Engineer: The target is DNA binding protein VP5, from Gokushovirinae environmental samples: MAKFVICSVMDNAVAAFMQPFFAKSVGEARRSFRDAVGDPKMEFNKHPEDYHLYQFGTWDDIGRFDLLAEPEKLASATDYSDVT

The starting antibody Fv, with heavy (HC) and light (LC) chains each numbered sequentially, is: VH: QVQLVQSGAEVKKPGASVKVSCKASGYTFTDHTISWVRQAPGQGIEWMGWIVPQYGRTNYAQKVQGRVTMTTDRSTSTAYMDLRSLRSDDTAVYYCARDGYDLNNFGSDHYAMEVWGQGTTVTVSS VL: DVVMTQSPLSLPVTLGQPASISCRSSQSFDKKSGGRFLNWFQQRPGQSPRRLIYKVSHRASGVPDRFSGSGSGTDFTLKISRVEAEDVGFYYCMQEFNIPYTFGGGTKVEIK

Structure prediction before any mutation:
């Protein structure tokens, strides 16, 4: 049985979450988000004040969702921004 | 399967312009950045710029700044590179390439796939 | 602009032997944001380039495990553990850390 974390990025400029994605762990989700903040092609890089990573719960490969009562913020793009 | 199919070869005179197309298929067009590069005969590869189809945002290499415009048509999943005021040193094979990084799902290695078009030869001669 | 310097420019190799290609950048890629955007591309004769390695050491899909990448800071290496006939062609490093994106000058791998 494989278990995944359900994540998405909040875009405060439009007050909506982006398309959700799965990660193997919270740590991998944070690392992927950190890498994306460093990529000049990403809006996260240009406007880090608007983007925040959240976890919604877990999903497993037998189809079971285990959602958090409320989404949990894992990081803000400003945590990784190189802009001073 | 992901494919980028480019328009055919062009022969141009100095001072003219060329518009190369790059038709994408096999993926959601707005999920990935398209880069344009060129390779002059017998030489290395030079990056010209990129366009983010989801946002229409572009960035151009300074060497071609002012002479290049990159656009997309989301309804046909096609990227375009328009190079104006052509010179003989613009003779090259022009490639479009999709970034392997998914702008909306950046957490998985399968989104690191890289795909190049077949190339478009542009010859500028008087 | 970040200058990417490859060596050697030409690399004749005996079949089945290892090959090593070096790439040095004029700036370090060690940043707080973790952007390790060093890539390696292969261009076989008459073909479009294809990505072999991304993020310094990650093999792209379909790339044989005889290809490996390593490095940090300013110094990066592509290794082919056992060269095969299909590995003939040009190899380029490329940085995506700073705009403009820049390529190394290329290394021609050929069978001697």
């Amino acid at each position: 049985m494989a278990k995944f974390v359900i994540c998405s990025v909040m875009d405060n400029a439009v007050a909506a979450f982006m398309q959700p994605f799965f990660a193997k762990s919270v740590g991998e989700a944070r690392r992927s988000f950190r890498d994306a903040v460093g990529d000049p092609k990403m809006e996260f890089n240009k406007h880090p004040e608007d983007y925040h990573l959240y976890q919604f719960g877990t999903w497993d490969d037998i189809g079971r969702f285990d959602l958090l009562a409320e989404p949990e913020k894992l990081a803000s793009a400003t945590d990784y921004s190189d802009v001073t | 399967q992901v494919q980028l199919v480019q328009s055919g070869a062009e022969v141009k005179k100095p001072g003219a312009s060329v518009k190369v197309s790059c038709k994408a298929s096999g993926y959601t067009f707005t999920d990935h950045t398209i880069s344009w590069v060129r390779q002059a005969p017998g030489q290395g590869i030079e990056w010209m710029g990129w366009i983010v189809p989801q946002y229409g945002r572009t960035n151009y290499a300074q060497k071609v700044q002012g002479r290049v415009t990159m656009t997309t048509d989301r309804s046909t999943s096609t990227a375009y590179m328009d190079l104006r005021s052509l010179r003989s040193d613009d003779t090259a094979v022009y490639y479009c390439a999709r970034d392997g990084y998914d702008l909306n799902n950046f957490g998985s290695d399968h989104y690191a796939m890289e795909v190049w078009g077949q190339g478009t030869t542009v010859t500028v001669s008087s | 602009d970040v200058v990417m310097t490859q060596s050697p420019l030409s690399l004749p190799v005996t079949l089945g032997q290892p090959a090593s290609i070096s790439c040095r950048s004029s700036q370090s890629f060690d940043k707080k944001s973790g952007g390790r955007f060093l890539n390696w591309f292969q261009q076989r004769p008459g073909q479009s380039p294809r990505r072999l390695i991304y993020k310094v050491s990650h093999r792209a899909s379909g790339v044989p495990d005889r290809f490996s990448g390593s490095g940090s800071g300013t110094d990066f290496t592509l290794k082919i553990s056992r060269v095969e006939a299909e590995d003939v062609g040009f190899y380029y490093c490329m940085q995506e850390f700073n705009i403009p994106y820049t390529f190394g000058g290329g290394t021609k791998v050929e069978i001697k």

Analyst: All structures and binding outcomes here come from computational prediction, not laboratory measurement.

Engineer: Would the HC Y55A plus LC S33G/Y101K variant bind better or worse than the starting design, our reference?

Analyst: Worse, by prediction, with no reliable pose. In the reference, HC Tyr55 rests against target Glu43, while LC Tyr101 packs on target Pro40 and hydrogen-bonds to Lys41. Both rings go, and the new lysine may repel target Lys41.

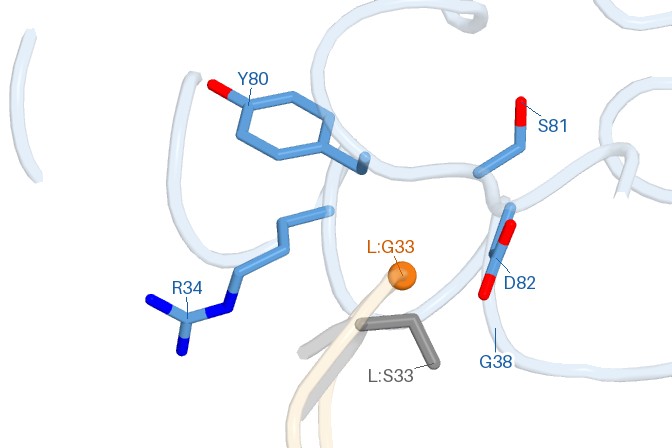
LC S33G near target Arg34, Tyr80 and Asp82, with the old side chain gray, the new orange and target residues blue. Throughout, dashed lines are the polar contacts of just the one model drawn; the text goes by what most predictions agree on, which may be fewer bonds.

Engineer: Which direction does binding move with HC T33E plus LC S33K?

Analyst: Downward in the model, and the placement is uncertain. HC Thr33 in CDR-H1 packs on target Lys41, while LC Ser33 only grazes the target. Glutamate might seem a natural partner for that lysine, but may fit poorly here.

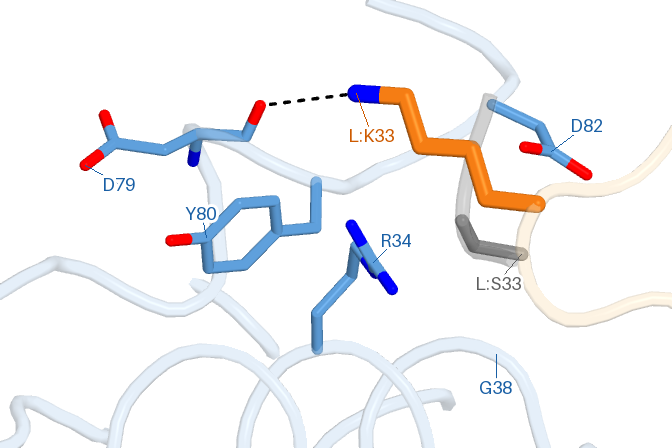
LC S33K near target Arg34, Asp79 and Asp82.

Engineer: What does HC N104D plus LC S33D do to affinity?

Analyst: It lowers predicted affinity, leaving no dependable pose. Both original residues are peripheral, with HC Asn104 brushing target Met18 and Gln19. The aspartate at LC 33 could be repelled by target Asp35 and Asp82.

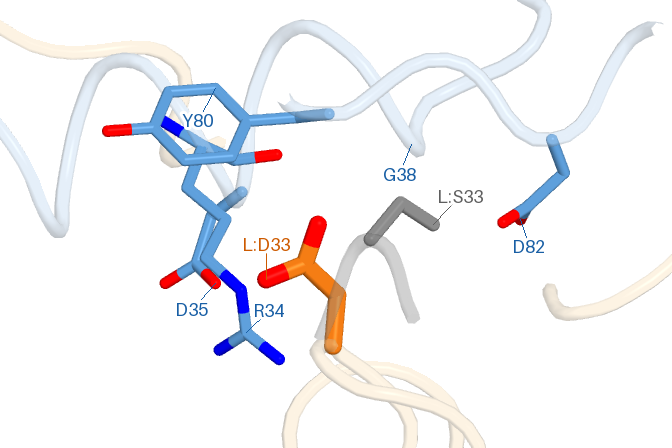
LC S33D overlaid on the reference pose, near target Arg34, Asp35 and Asp82.

Engineer: Would HC N105H plus LC S33D/G34A bind less well than the reference?

Analyst: Yes, less well, and the prediction settles on no clear arrangement. HC Asn105 skims target Phe21, and LC Gly34 skims target Arg34 and Asp35. Such faint contacts explain little, though LC S33D again adds negative charge near acidic residues.

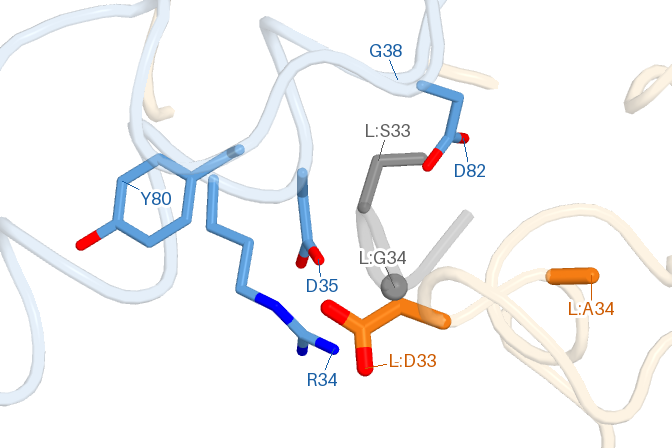
LC S33D/G34A overlaid on the reference pose, near target Arg34 and Asp35.

Engineer: Would HC T33Q/Y101K be worth keeping?

Analyst: No, predicted binding declines, without a trustworthy pose. HC Tyr101 in CDR-H3 hydrogen-bonds to the backbone of target Ala36 and packs on Ala36 and Met42. Lysine may not replace that fit, or glutamine may crowd target Lys41.

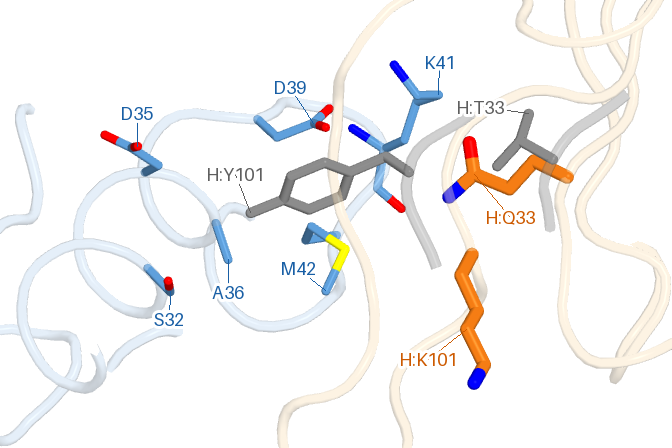
HC T33Q/Y101K overlaid on the reference pose, near target Ala36, Lys41 and Met42.

Engineer: Explain what HC G107Y plus LC K31R/N98R does to binding.

Analyst: It impairs modelled binding, and the docking is unresolved. Originally, HC Gly107 grazes target Ser32, LC Lys31 leans on target Asp82, and LC Asn98 has no stable partner. Every side chain grows, so crowding is possible.

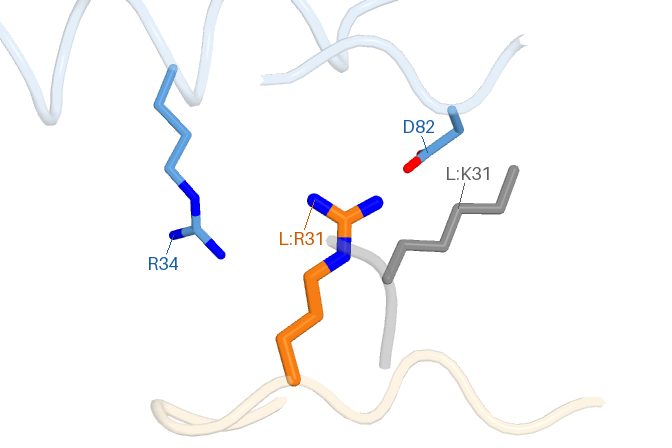
LC K31R overlaid on the reference pose, near target Arg34 and Asp82.

Engineer: Would HC T33W plus LC K31Y bind better or worse?

Analyst: Worse is the prediction, with no credible pose. Tryptophan puts a large ring where the small threonine meets target Lys41, and tyrosine removes a positive charge beside target Asp82. Either could matter.

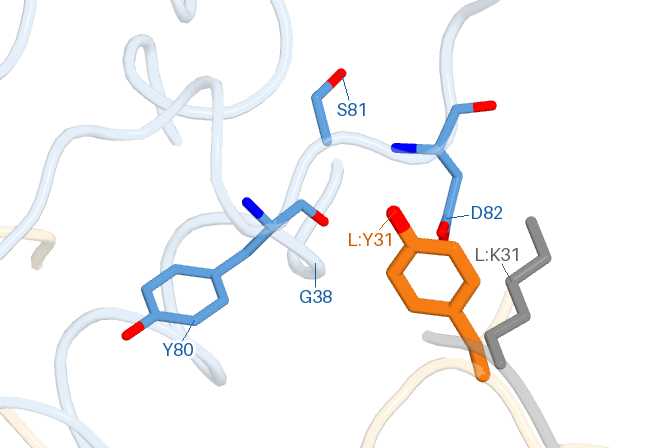
LC K31Y overlaid on the reference pose, near target Tyr80 and Asp82.

Engineer: Which way does binding move with HC Y101F plus LC G34D?

Analyst: Downward, as computed, and the geometry is doubtful. Phenylalanine keeps the ring but lacks the hydroxyl, so it probably cannot hydrogen-bond to target Ala36. The aspartate also adds negative charge near target Asp35.

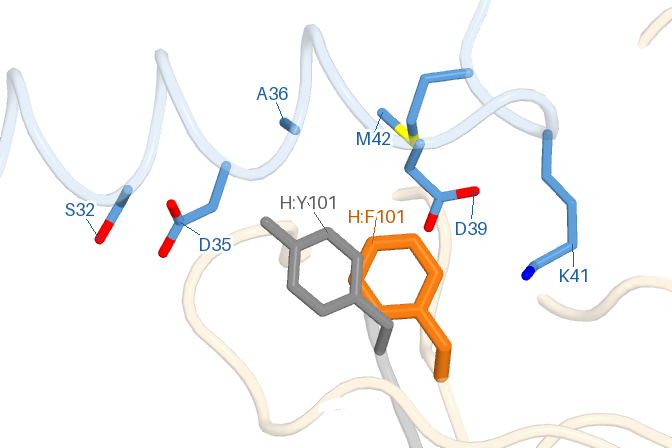
HC Y101F near target Asp35, Ala36 and Met42.

Engineer: What does HC Y101R/G107L/H110R do to affinity?

Analyst: It raises predicted affinity, and this becomes the reference. HC Arg101 gives up the tyrosine's backbone hydrogen bond, but still packs on target Ala36 and Met42 and forms salt bridges with Asp35 and Asp39. HC Leu107 reaches Phe21 on a target strand. HC Arg110, replacing a histidine with no lasting contact, hydrogen-bonds to the backbone of target Gly38 and lies against Asp39, though near the like-charged Lys41. HC Leu103 also gains packing on that lysine. Charge pairing and hydrophobic contact plausibly both help.

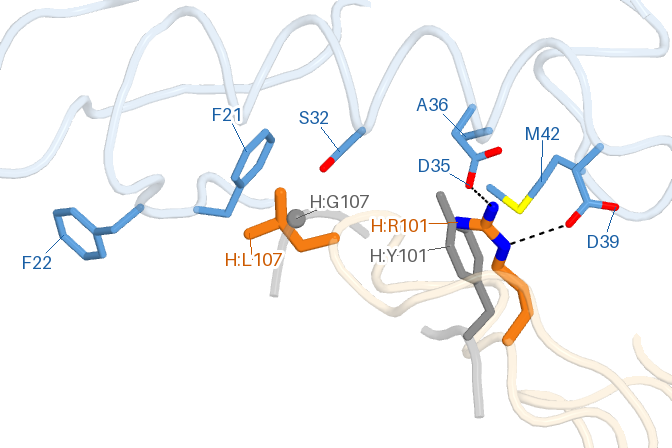
HC Y101R/G107L near target Phe21, Asp35 and Asp39.

Engineer: Would HC Q54R/D99E plus LC G34K bind less well than this reference?

Analyst: Yes, it is expected to bind less well. HC Glu99 keeps the aspartate's salt bridge with target Lys41, and neither new basic residue finds a steady partner. HC Val52 gains packing on target Lys41, while LC Ile99 loses target Pro40. These shifts don't clearly explain the decline.

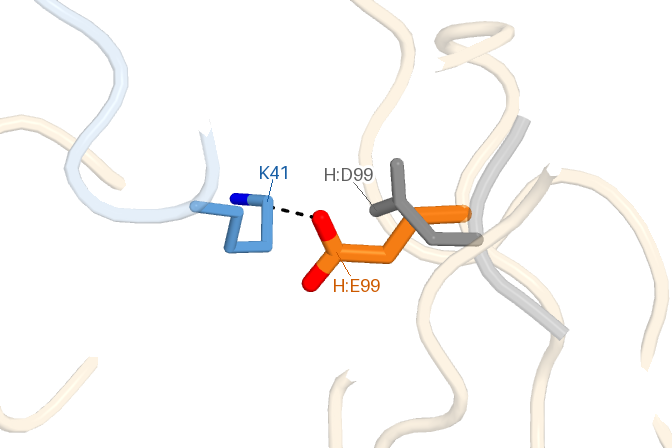
HC D99E beside target Lys41.

Engineer: Would HC T33R/D109P plus LC E96A be worth adopting?

Analyst: No, predicted binding falls sharply, and no convincing pose emerges. Of the replaced residues, only HC Thr33 steadily touches the target, at Lys41, where arginine brings bulk and like charge. Proline could also distort CDR-H3.

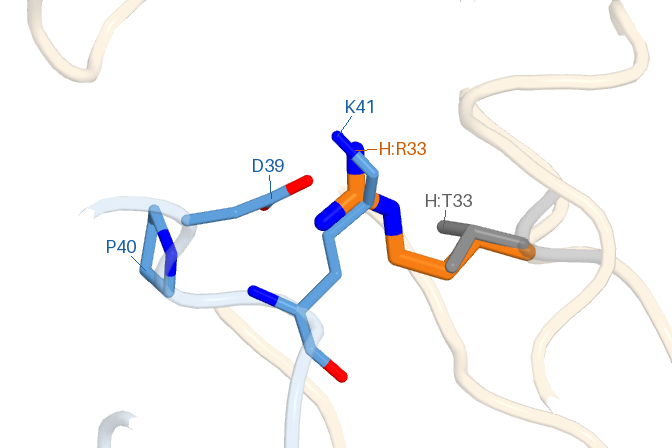
HC T33R overlaid on the reference pose, near target Asp39, Pro40 and Lys41.

Engineer: Explain what HC R57I/L103V plus LC F37L does to binding.

Analyst: It severely impairs computed binding, leaving the placement uncertain. HC Arg57 in CDR-H2 hydrogen-bonds to the backbone of target Lys41 and forms a salt bridge with Glu43; isoleucine can do neither. That is a likely cause, although HC Leu103 also shrinks beside target Lys41. LC Phe37 merely brushes target Asp35.

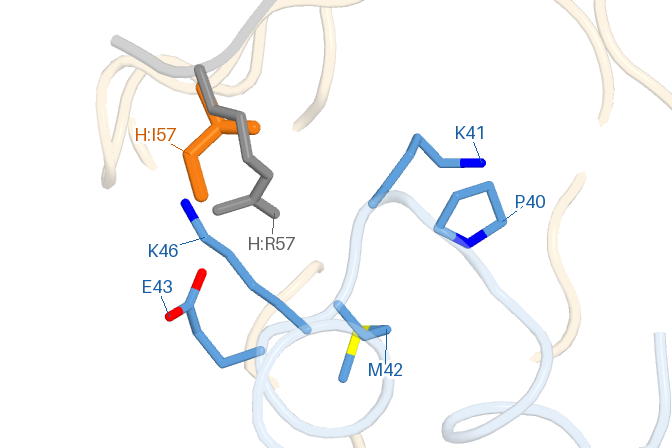
HC R57I overlaid on the reference pose, near target Lys41, Glu43 and Lys46.

Engineer: Would HC L107F plus LC S33N bind better or worse?

Analyst: Worse, according to the model. HC Phe107 keeps target Phe21 and adds Ala23, Glu28 and Ser32, while LC residue 33 trades a faint touch on target Asp35 for one on Arg34. The contacts don't explain the loss; touching more need not mean fitting better.

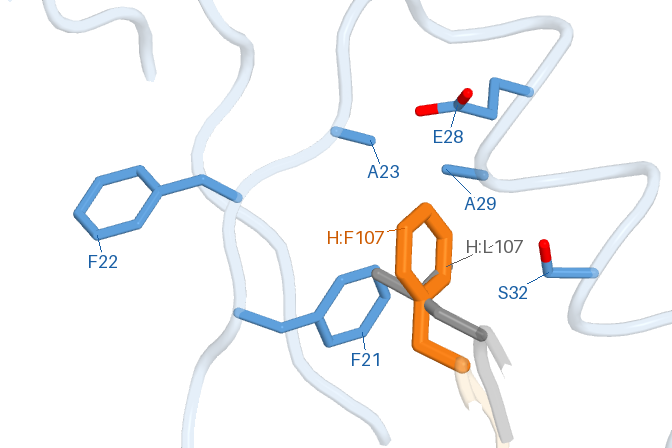
HC L107F near target Phe21, Ala23, Glu28 and Ser32.

Engineer: Which direction does binding move with HC L103I/F106V plus LC F37L?

Analyst: Upward in the prediction, so these substitutions join the reference. HC Val106 retains target Phe21, Ser32, Phe33 and Phe44, giving up Val9 and Ala36. HC Ile103 packs on target Met42 instead of Lys41, and LC Leu37 has no steady contact. The branched residues may sit more comfortably on this hydrophobic patch, but their separate effects are unknown.

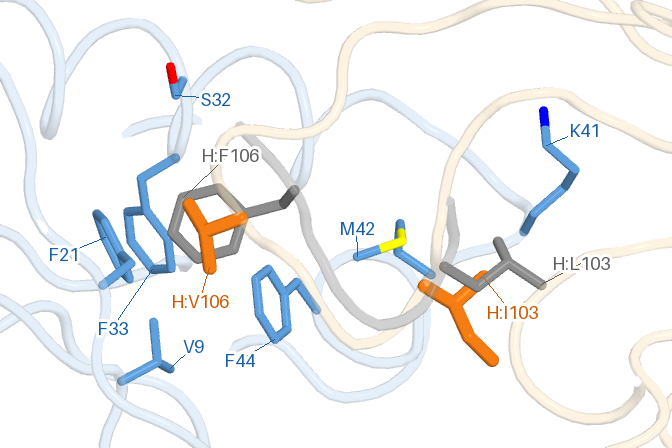
HC L103I/F106V near target Phe21, Phe33, Met42 and Phe44.

Engineer: What does HC W50Y/N104I plus LC K31H do to affinity?

Analyst: It greatly lowers predicted affinity, with no reliable pose. HC Trp50 packs on target Pro40 and Lys41, and a smaller ring may support that loop poorly. HC Asn104 only grazes target Met18, and LC Lys31 has no stable contact by now.

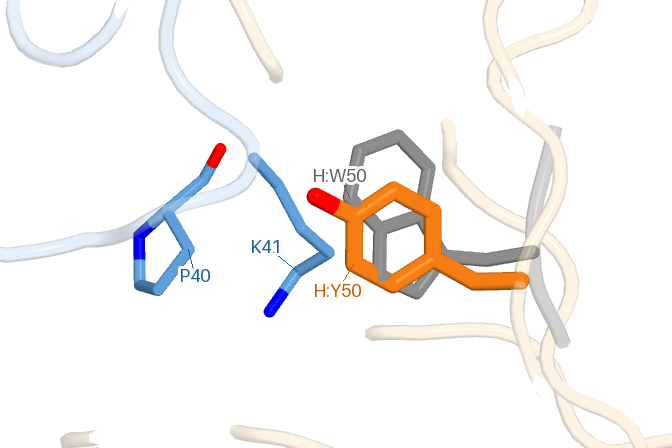
HC W50Y overlaid on the reference pose, beside target Pro40 and Lys41.

Engineer: Would HC Y55W/R101K/L107F bind less well than the reference?

Analyst: Yes, far less well by prediction, and its position is unresolved. The substitutions alter HC Tyr55 against target Glu43, HC Arg101 bridging to target Asp39, and HC Leu107 against target Phe21 and Glu28. Lysine keeps the charge but lacks arginine's flat, hydrogen-bonding head, and the larger rings may crowd their sites.

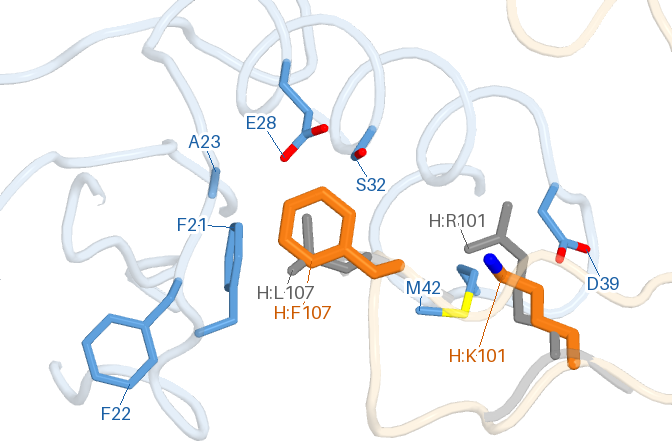
HC R101K/L107F near target Phe21, Glu28, Asp39 and Met42.

Engineer: Would HC L107R/R110T plus LC K31L be worth keeping?

Analyst: No, modelled binding declines steeply. HC Arg107 keeps target Phe21, forms a salt bridge with Glu28, and hydrogen-bonds to Ser32 and the Phe22 backbone. However, HC Thr110 loses the arginine's contact with target Asp39, and LC residue 31 stays unengaged. That loss, or the cost of burying a charge at HC 107, may outweigh the new bonds.

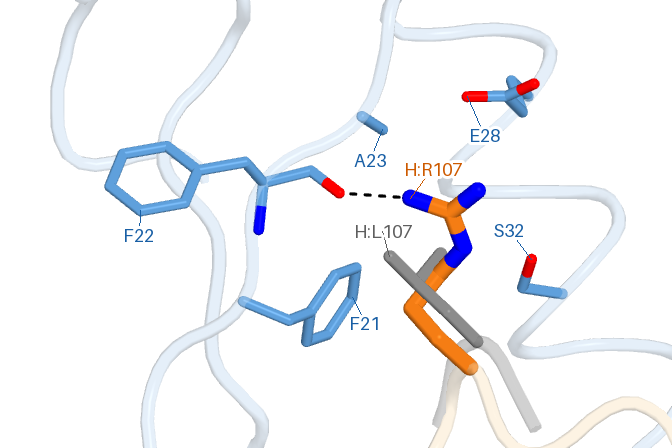
HC L107R near target Phe21, Phe22, Glu28 and Ser32.

Engineer: Explain what LC G34K/I99E does to binding.

Analyst: It enhances predicted binding and becomes the reference. LC Lys34 in CDR-L1 packs on target Asp35, whereas the glycine only grazed Gly38, and HC Arg110 gains a hydrogen bond to the backbone of target Asp35. LC Glu99 loosens contact with target Pro40, HC Asp99 stops packing on target Lys41, and HC Arg101 leaves target Ala36. Positive charge around Asp35 may compensate. LC G34K found no partner in its earlier trial, so context appears to matter.

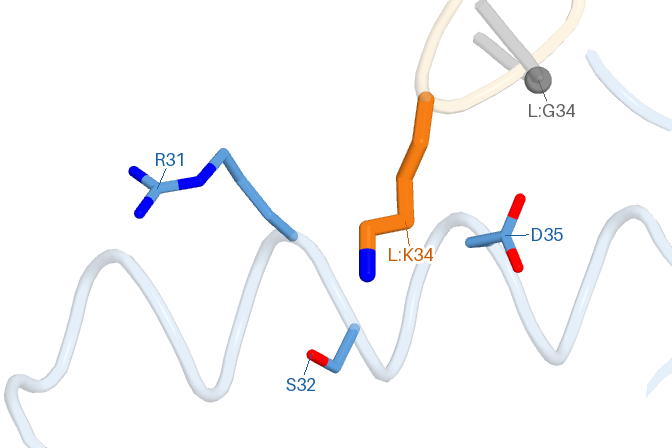
LC G34K near target Arg31, Ser32 and Asp35, with the previous binder overlaid on the new pose.

Engineer: Which design is best overall?

Analyst: This one, carrying HC Y101R/L103I/F106V/G107L/H110R and LC G34K/F37L/I99E. It is predicted to bind far better than the start, with a confidently modelled interface: VH: QVQLVQSGAEVKKPGASVKVSCKASGYTFTDHTISWVRQAPGQGIEWMGWIVPQYGRTNYAQKVQGRVTMTTDRSTSTAYMDLRSLRSDDTAVYYCARDGRDINNVLSDRYAMEVWGQGTTVTVSS VL: DVVMTQSPLSLPVTLGQPASISCRSSQSFDKKSKGRLLNWFQQRPGQSPRRLIYKVSHRASGVPDRFSGSGSGTDFTLKISRVEAEDVGFYYCMQEFNEPYTFGGGTKVEIK

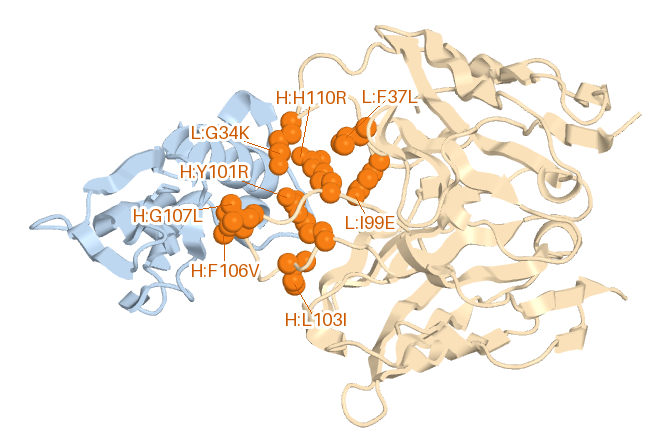
The final complex, with the target pale blue, the binder pale orange and side chains that differ from the start as orange spheres.

Engineer: What does this target want from a binder?

Analyst: The predictions favor positive charge facing target Asp35 and Asp39, supplied by HC Arg101, HC Arg110 and LC Lys34. They favor moderately sized aliphatic residues at HC 103, 106 and 107, covering target Met42, Phe21, Phe33 and Phe44. Around target Pro40, Lys41 and Glu43, they favor keeping small HC Thr33 and Val52, aromatic HC Trp50 and Tyr55, and the polar bonds of HC Arg57 and LC Tyr101.

They disfavor variants with larger residues at HC 33, aromatics or arginine at HC 107, lysine or phenylalanine at HC 101, or aspartate at LC 33 or 34. Every trial combines substitutions, so these preferences remain inferences.